A minibinder for the bacterial ATP synthase epsilon chain, one change at a time

A phenylalanine sits on a beta strand of the bacterial ATP synthase epsilon chain, offering its flat ring in a patch that mixes greasy and charged side chains. That patch is the target site for a 68-residue minibinder.

The target sequence: MPEPICPTDGAEKKDLEVADNTITCRLVTPSEELLNEQVVYASVPAWDGLIGFQHGGSPLVSRLGLGKLRLDFPAEAGSGSREYLVEDGFVEMGQNELVILAERAVAAEAIVESEAKAELAEAEARIVPDDAPNKLEAVEQVTRAKERARLKLSMAQGSKSAGI

The starting binder: MILMVFFNKSKGTPYVVIKRGGDYYLVKYYPSGRLIVYFIYEDGTAEIVLEAEVTSEEAEETIEKLLQ

Co-folded model of the target and the binder:
Amino acid sequence: MPEPICPTDGAEKKDLEVADNTITCRLVTPSEELLNEQVVYASVPAWDGLIGFQHGGSPLVSRLGLGKLRLDFPAEAGSGSREYLVEDGFVEMGQNELVILAERAVAAEAIVESEAKAELAEAEARIVPDDAPNKLEAVEQVTRAKERARLKLSMAQGSKSAGI
Amino acid sequence: MILMVFFNKSKGTPYVVIKRGGDYYLVKYYPSGRLIVYFIYEDGTAEIVLEAEVTSEEAEETIEKLLQ
């Protein structure tokens, strides 16, 4: 007589529950793949705002903006979260696979507060000459550099607060 | 023009980002031969404008046509 149930044998039960609750998340830059992990939730800074992804989410391709990527992990992976600063690129969701193609990406723990402060001070000190060719583009680049540095500083300070 | 290429050779699927005038395209070519081309709207949303099973030569030809 085959046994129809084996609730104490965790391997088959565990695999089914994990597959039901997770998506595969890949974070890829032009030079390397930074992450390929199962997650239960992803908050992605798309071009027009934050988009959340979870198991069973609808297919989507969207342009990636500048912002904080947050990934929440399942219990068998420690139930933690990881954050990345990402800038530009695309996000693709389909068949429970989330692929984040980022031109730039840096893990929150790799951001050093003193370096972020220095980056912000440098960006705030930039001067675009009045007679510069493409002045509007140059001003936008300075604005973008300031926003990037402010976000880096916020993320570095948030990590230190979590340690309290 | 080709703005960037995302390779993940250990995972097998390249993505190519093409800017053509003011328009952006994202090209994905699967190892199986499936080709998908997305058009990217100004608000960042995407639409599939080509989906086909092609040879690697046909995929390269498609990319070349998008660059023109």
């Amino acid at each position: 007589m085959p046994e129809p149930i084996c609730p104490t044998d965790g391997a088959e039960k565990k695999d089914l529950e994990v597959a039901d609750n997770t998506i595969t998340c890949r974070l890829v830059t032009p030079s390397e793949e930074l992450l390929n992990e199962q997650v239960v939730y992803a908050s992605v800074p798309a071009w027009d705002g934050l988009i959340g992804f979870q198991h069973g989410g609808s297919p989507l391709v969207s342009r990636l903006g500048l912002g904080k990527l947050r990934l929440d992990f399942p219990a068998e992976a420690g139930s933690g979260s990881r954050e990345y600063l990402v800038e530009d690129g695309f996000v693709e969701m389909g068949q429970n696979e989330l692929v984040i193609l980022a031109e730039r990406a840096v893990a929150a723990e790799a951001i050093v507060e003193s370096e972020a402060k220095a980056e912000l001070a440098e960006a705030e000190a930039r001067i675009v000459p009045d007679d510069a060719p493409n002045k509007l583009e140059a001003v936008e680049q300075v604005t973008r550099a300031k926003e990037r540095a402010r976000l880096k500083l916020s993320m570095a300070q948030g990590s230190k607060s979590a340690g309290i | 023009m080709i703005l960037m290429v995302f390779f993940n050779k250990s995972k097998g699927t390249p993505y190519v980002v093409i800017k053509r005038g003011g328009d952006y395209y994202l090209v994905k070519y699967y190892p199986s031969g499936r080709l998908i081309v997305y058009f990217i709207y100004e608000d960042g949303t995407a639409e599939i404008v080509l989906e086909a099973e092609v040879t690697s030569e046909e995929a390269e030809e498609t990319i070349e046509k998008l660059l023109q």

The phenylalanine is the target's F90, and the starting binder meets it with V17, L26 and I40, each from a different strand. All structures and binding effects here are computed rather than measured, and they may be mistaken. Each mutant makes one change to the binder and is compared with the best design so far.

The first mutant is I40W, on the binder's fourth strand, where isoleucine rests against target F90. Carrying I40W, the binder is predicted to attach less firmly. No reliable bound arrangement emerges, and a plausible reason is that tryptophan is too bulky for this space.

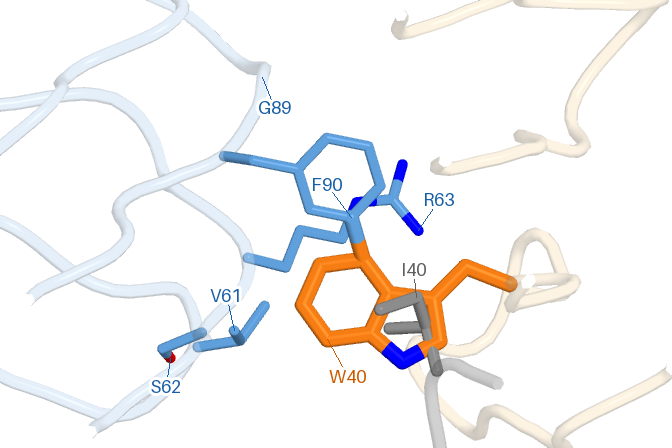
I40W, with the old side chain in gray, the new one in orange, and target residues including V61, R63 and F90 in blue. These views use one predicted model apiece and draw its polar contacts as dashes; the text follows the consensus of the predictions, so the two can differ.

V5A trims a first-strand valine that only grazes target P30. The change is expected to leave affinity about where it was. Alanine grazes P30 too, suggesting that this side chain contributes little to the interface. The starting design stays in place.

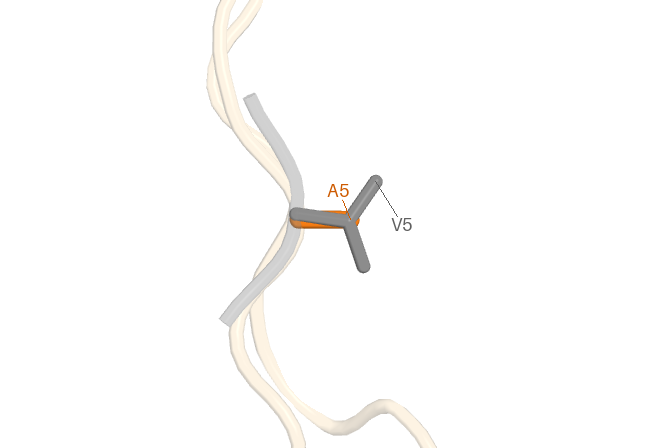
V5A, with no target residue near enough to be drawn.

Y15L replaces a second-strand tyrosine that hydrogen bonds to target E92 and lies against V99 and L101. The predicted result is a loss of binding. The complex cannot be modelled with confidence, but leucine has neither ring nor hydroxyl, so greasiness alone seems insufficient here.

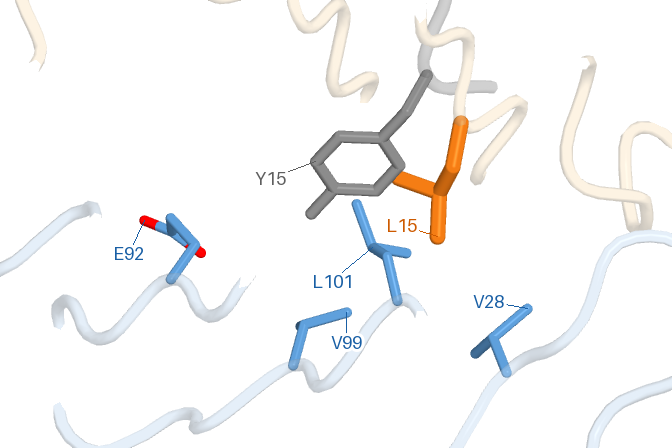
Y15L with target V28, E92, V99 and L101.

T45P puts proline in the fifth strand, where threonine just brushes target V61. The computed effect on binding is neutral, and the change is not kept. Proline makes no lasting contact, while binder I40 gains one with target V61 and the backbone of binder E42 bonds to target R63. The threonine probably had little to lose.

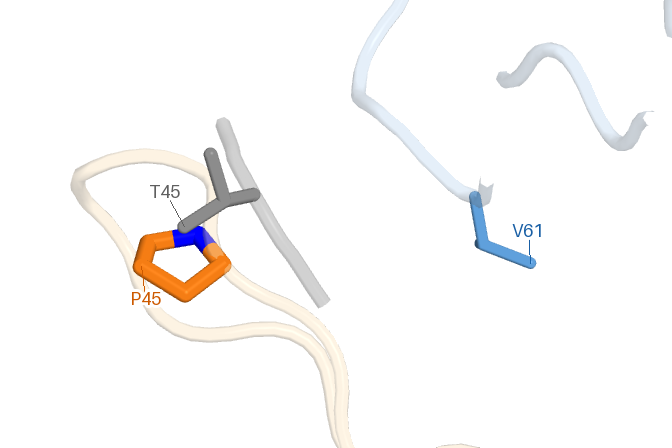
T45P beside target V61.

K11Q changes a loop lysine that is loosely in touch with target R26, E33 and N36. With K11Q, the binder ends up with better predicted binding, and this becomes the best design so far. Glutamine hydrogen bonds to target E97, and binder S10 now rests on target R26 and bonds to N36. Removing a positive charge near the arginine may help the loop settle.

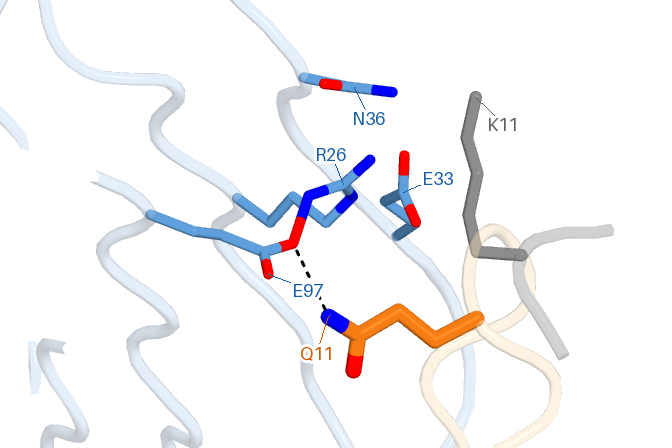
K11Q with target R26, E33, N36 and E97.

Y38A removes a fourth-strand ring that leans on target V61. Carrying Y38A, the binder is predicted to attach far less firmly. It finds no dependable position on the target, perhaps because alanine leaves a gap where the ring covered the valine.

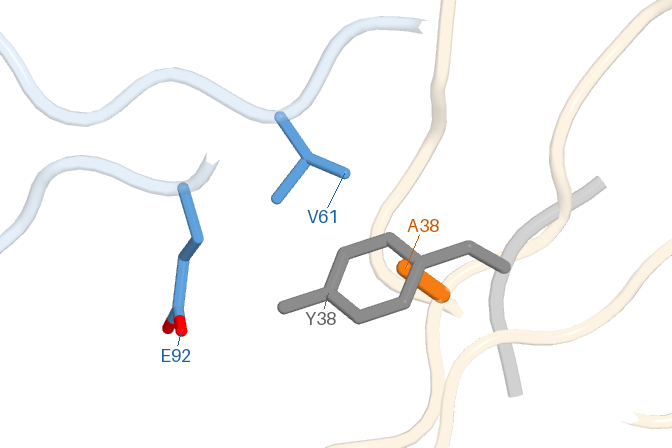
Y38A with target V61 and E92.

Y24E puts an acid on the third strand, where tyrosine lies along target R63. Affinity is expected to stay about the same, so tyrosine remains. The glutamate forms a salt bridge with R63, and binder Y38 gains a hydrogen bond to target E92. These may simply offset the lost packing and the cost of taking a charge out of water.

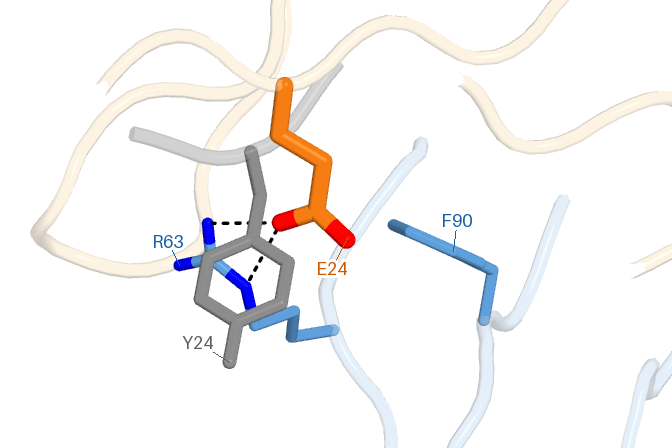
Y24E with target R63 and F90.

Y15F removes only the hydroxyl from the tyrosine that bonds to target E92 and touches L101. The predicted result is a large loss against the best design so far. There is no trustworthy complex to inspect, but the ring survives this change, which points to the hydroxyl and its bond with E92. That reading also fits Y15L.

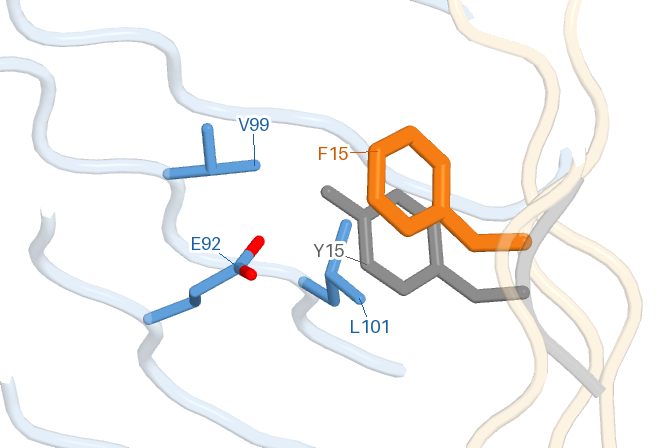
Y15F with target E92, V99 and L101.

Y24L swaps the tyrosine resting on target R63 for a smaller, branched side chain. The computed effect is favorable for binding, and Y24L is carried forward with K11Q. Leucine keeps contact with R63 and also reaches target F90, probably extending the hydrophobic cover around that ring.

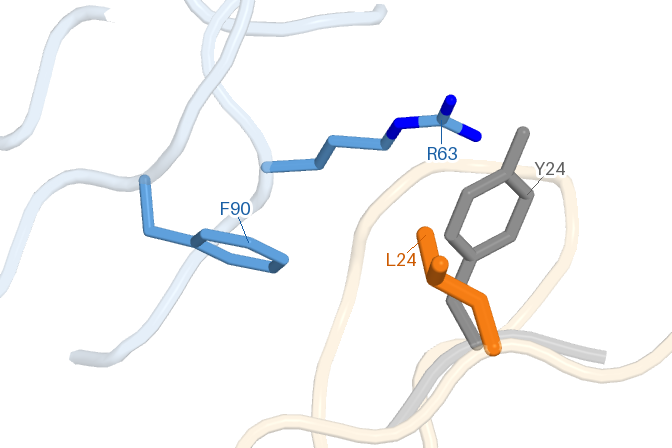
Y24L with target R63 and F90.

F6E changes a first-strand phenylalanine nestled among target V28, T29, P30, L101, A102 and E103. The binder ends up with far worse predicted binding. No convincing bound structure appears. Glutamate would trade broad packing for a negative charge on a mostly nonpolar surface beside E103, which is the likely problem.

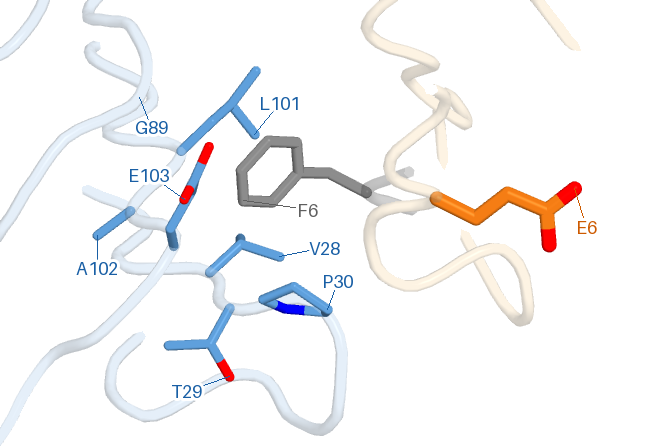
F6E with target residues including V28, P30, L101 and E103.

N8E places a glutamate farther along that strand, where asparagine only skims target R26, E33, E97 and V99. Carrying N8E, the binder is predicted to attach far more firmly, and the change joins the best design so far. The glutamate lies against target R26 and V99 and forms a salt bridge with R26.

The adjoining loop changes partners as well. Binder K9 and S10 now hydrogen bond to target E33, while S10 lets go of target R26 and binder Q11 loses its bond to target E97. The gain plausibly comes from both the charge pair and the new loop contacts.

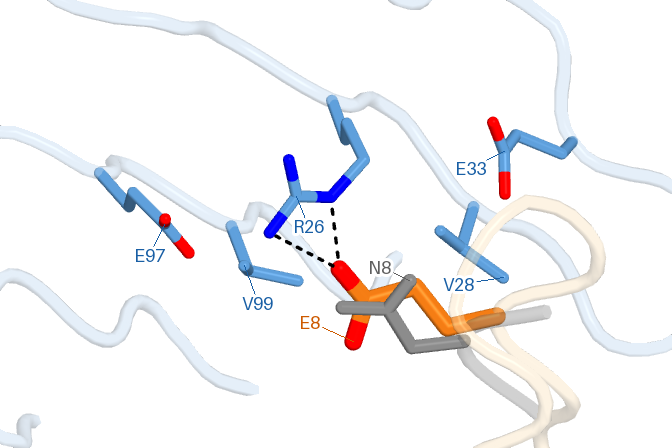
N8E with target R26, V28, E33, E97 and V99.

I40W is tried in this newer design, where the isoleucine touches both target R63 and F90. It is expected to lower affinity sharply. Again the binder cannot be placed reliably, consistent with too little room for tryptophan despite the improvements elsewhere.

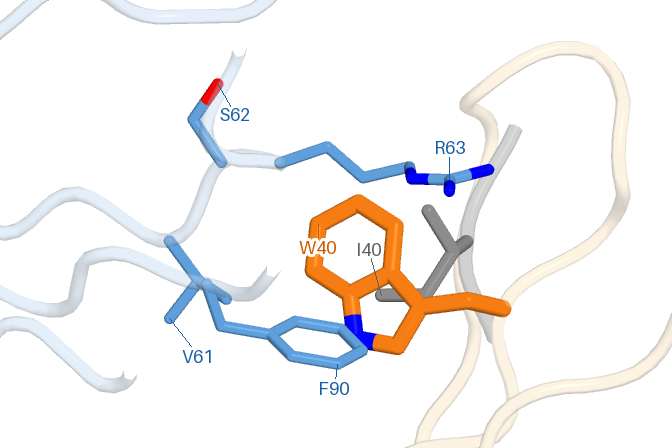
I40W with target V61, S62, R63 and F90.

L24I moves the branch point of the leucine that contacts target R63 and F90. The predicted result is parity with the best design so far, which keeps its leucine. Isoleucine makes only glancing contact with either partner, so the contacts do not explain why it does as well.

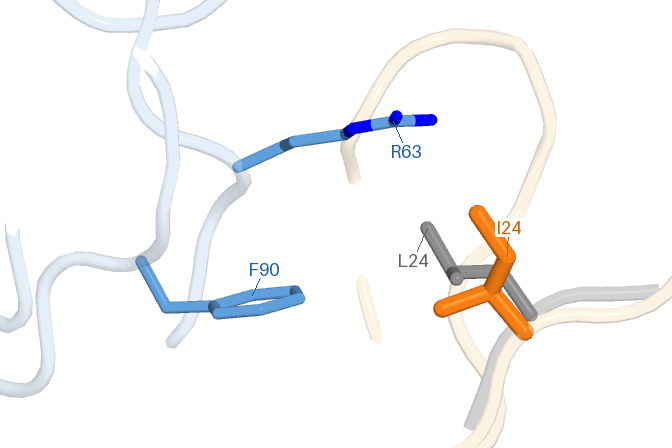
L24I with target R63 and F90.

Y38L offers target V61 a leucine in place of the tyrosine that covers it. The computed effect is strongly unfavorable for binding, and the bound arrangement is uncertain. Since both alanine and leucine fall short, the position seems to need something specific to tyrosine, whether its reach, its flat ring or its hydroxyl, which bonds to target E92 in some variants.

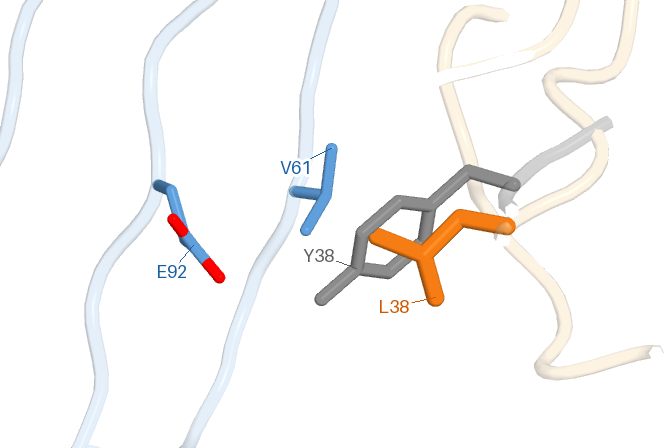
Y38L with target V61 and E92.

F6Y adds a hydroxyl to the ring seated among target V28, P30, L101 and their neighbors. The binder ends up binding about as well as before in the prediction, and phenylalanine stays. Tyrosine keeps those contacts apart from target E103, and binder M4 picks up target P30. Together with F6E, this suggests that the aromatic ring is what matters.

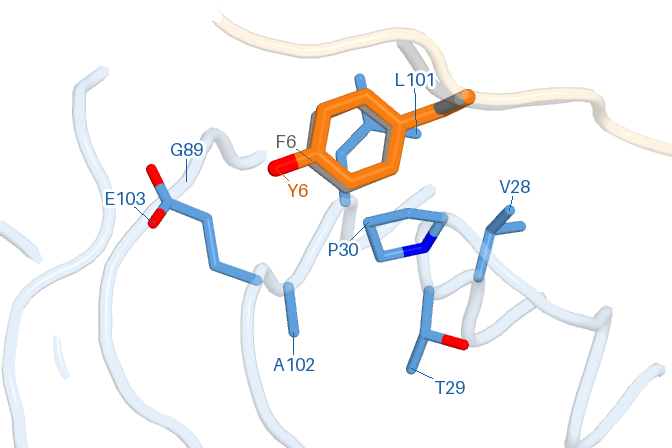
F6Y with target residues including V28, P30, L101 and E103.

D43I replaces a loop aspartate at the fringe of target W47 and D48. Carrying D43I, the binder is predicted to attach far less firmly. Isoleucine does settle against W47, but binder S10 loses its hydrogen bonds to target E33 and binder F6 loses touch with target E103. Aspartate often suits tight turns better than isoleucine does, so a strained loop may be shifting the binder's seating.

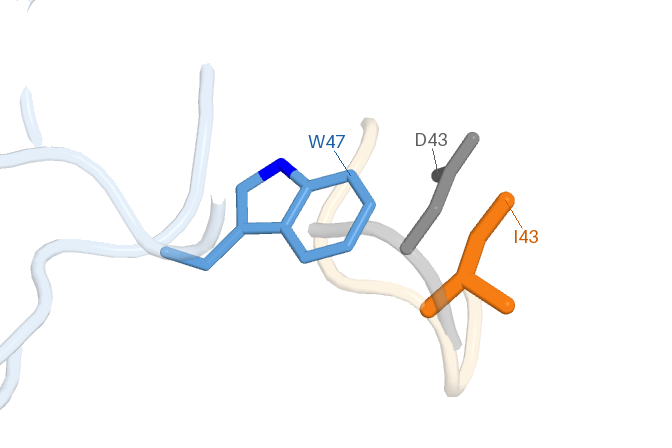
D43I beside target W47.

G44A adds a methyl group to a fifth-strand glycine whose backbone hydrogen bonds to target S62 and R63. It is expected to leave affinity essentially intact and is not kept. Alanine preserves those bonds and touches target W47 and R63, while binder E42 loses its backbone bond to W47. The gains and the loss may cancel.

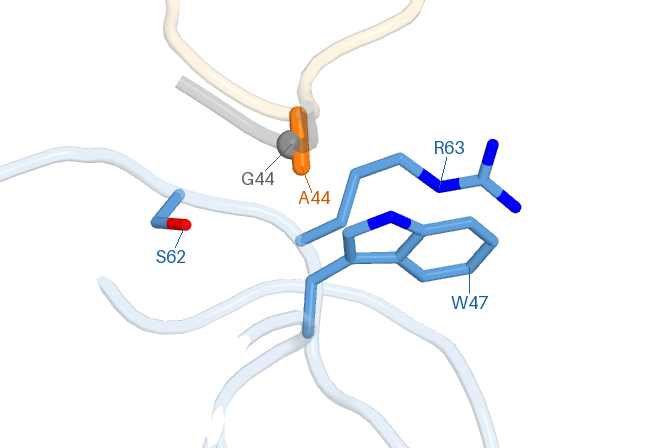
G44A with target W47, S62 and R63.

The best design overall carries N8E, K11Q and Y24L. It is predicted to bind far better than the start, and its interface is modelled with confidence.

Its sequence: MILMVFFEKSQGTPYVVIKRGGDLYLVKYYPSGRLIVYFIYEDGTAEIVLEAEVTSEEAEETIEKLLQ

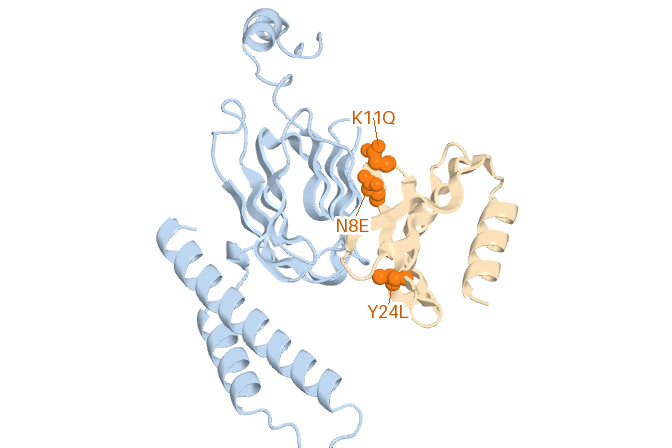
The final complex, with the target in pale blue, the binder in pale orange, and the side chains changed by N8E, K11Q and Y24L as orange spheres.

The predictions favor a binder that surrounds target F90 with modestly sized hydrophobic side chains at positions 17, 24, 26 and 40, with leucine or isoleucine serving at 24. They also favor aromatic anchors: phenylalanine or tyrosine at 6 for the target patch around V28, P30 and L101, tyrosine at 15 with its hydroxyl on target E92, and tyrosine at 38 over target V61. Among polar positions, they prefer glutamate at 8 to pair with target R26, and glutamine over lysine at 11, in the loop that meets target E33. Binder position 44 holds target S62 and R63 through its backbone, as either glycine or alanine.

The same predictions advise against tryptophan at binder position 40, an acid at 6, losing the hydroxyl at 15, a smaller aliphatic residue at 38, and isoleucine in place of the loop aspartate at 43.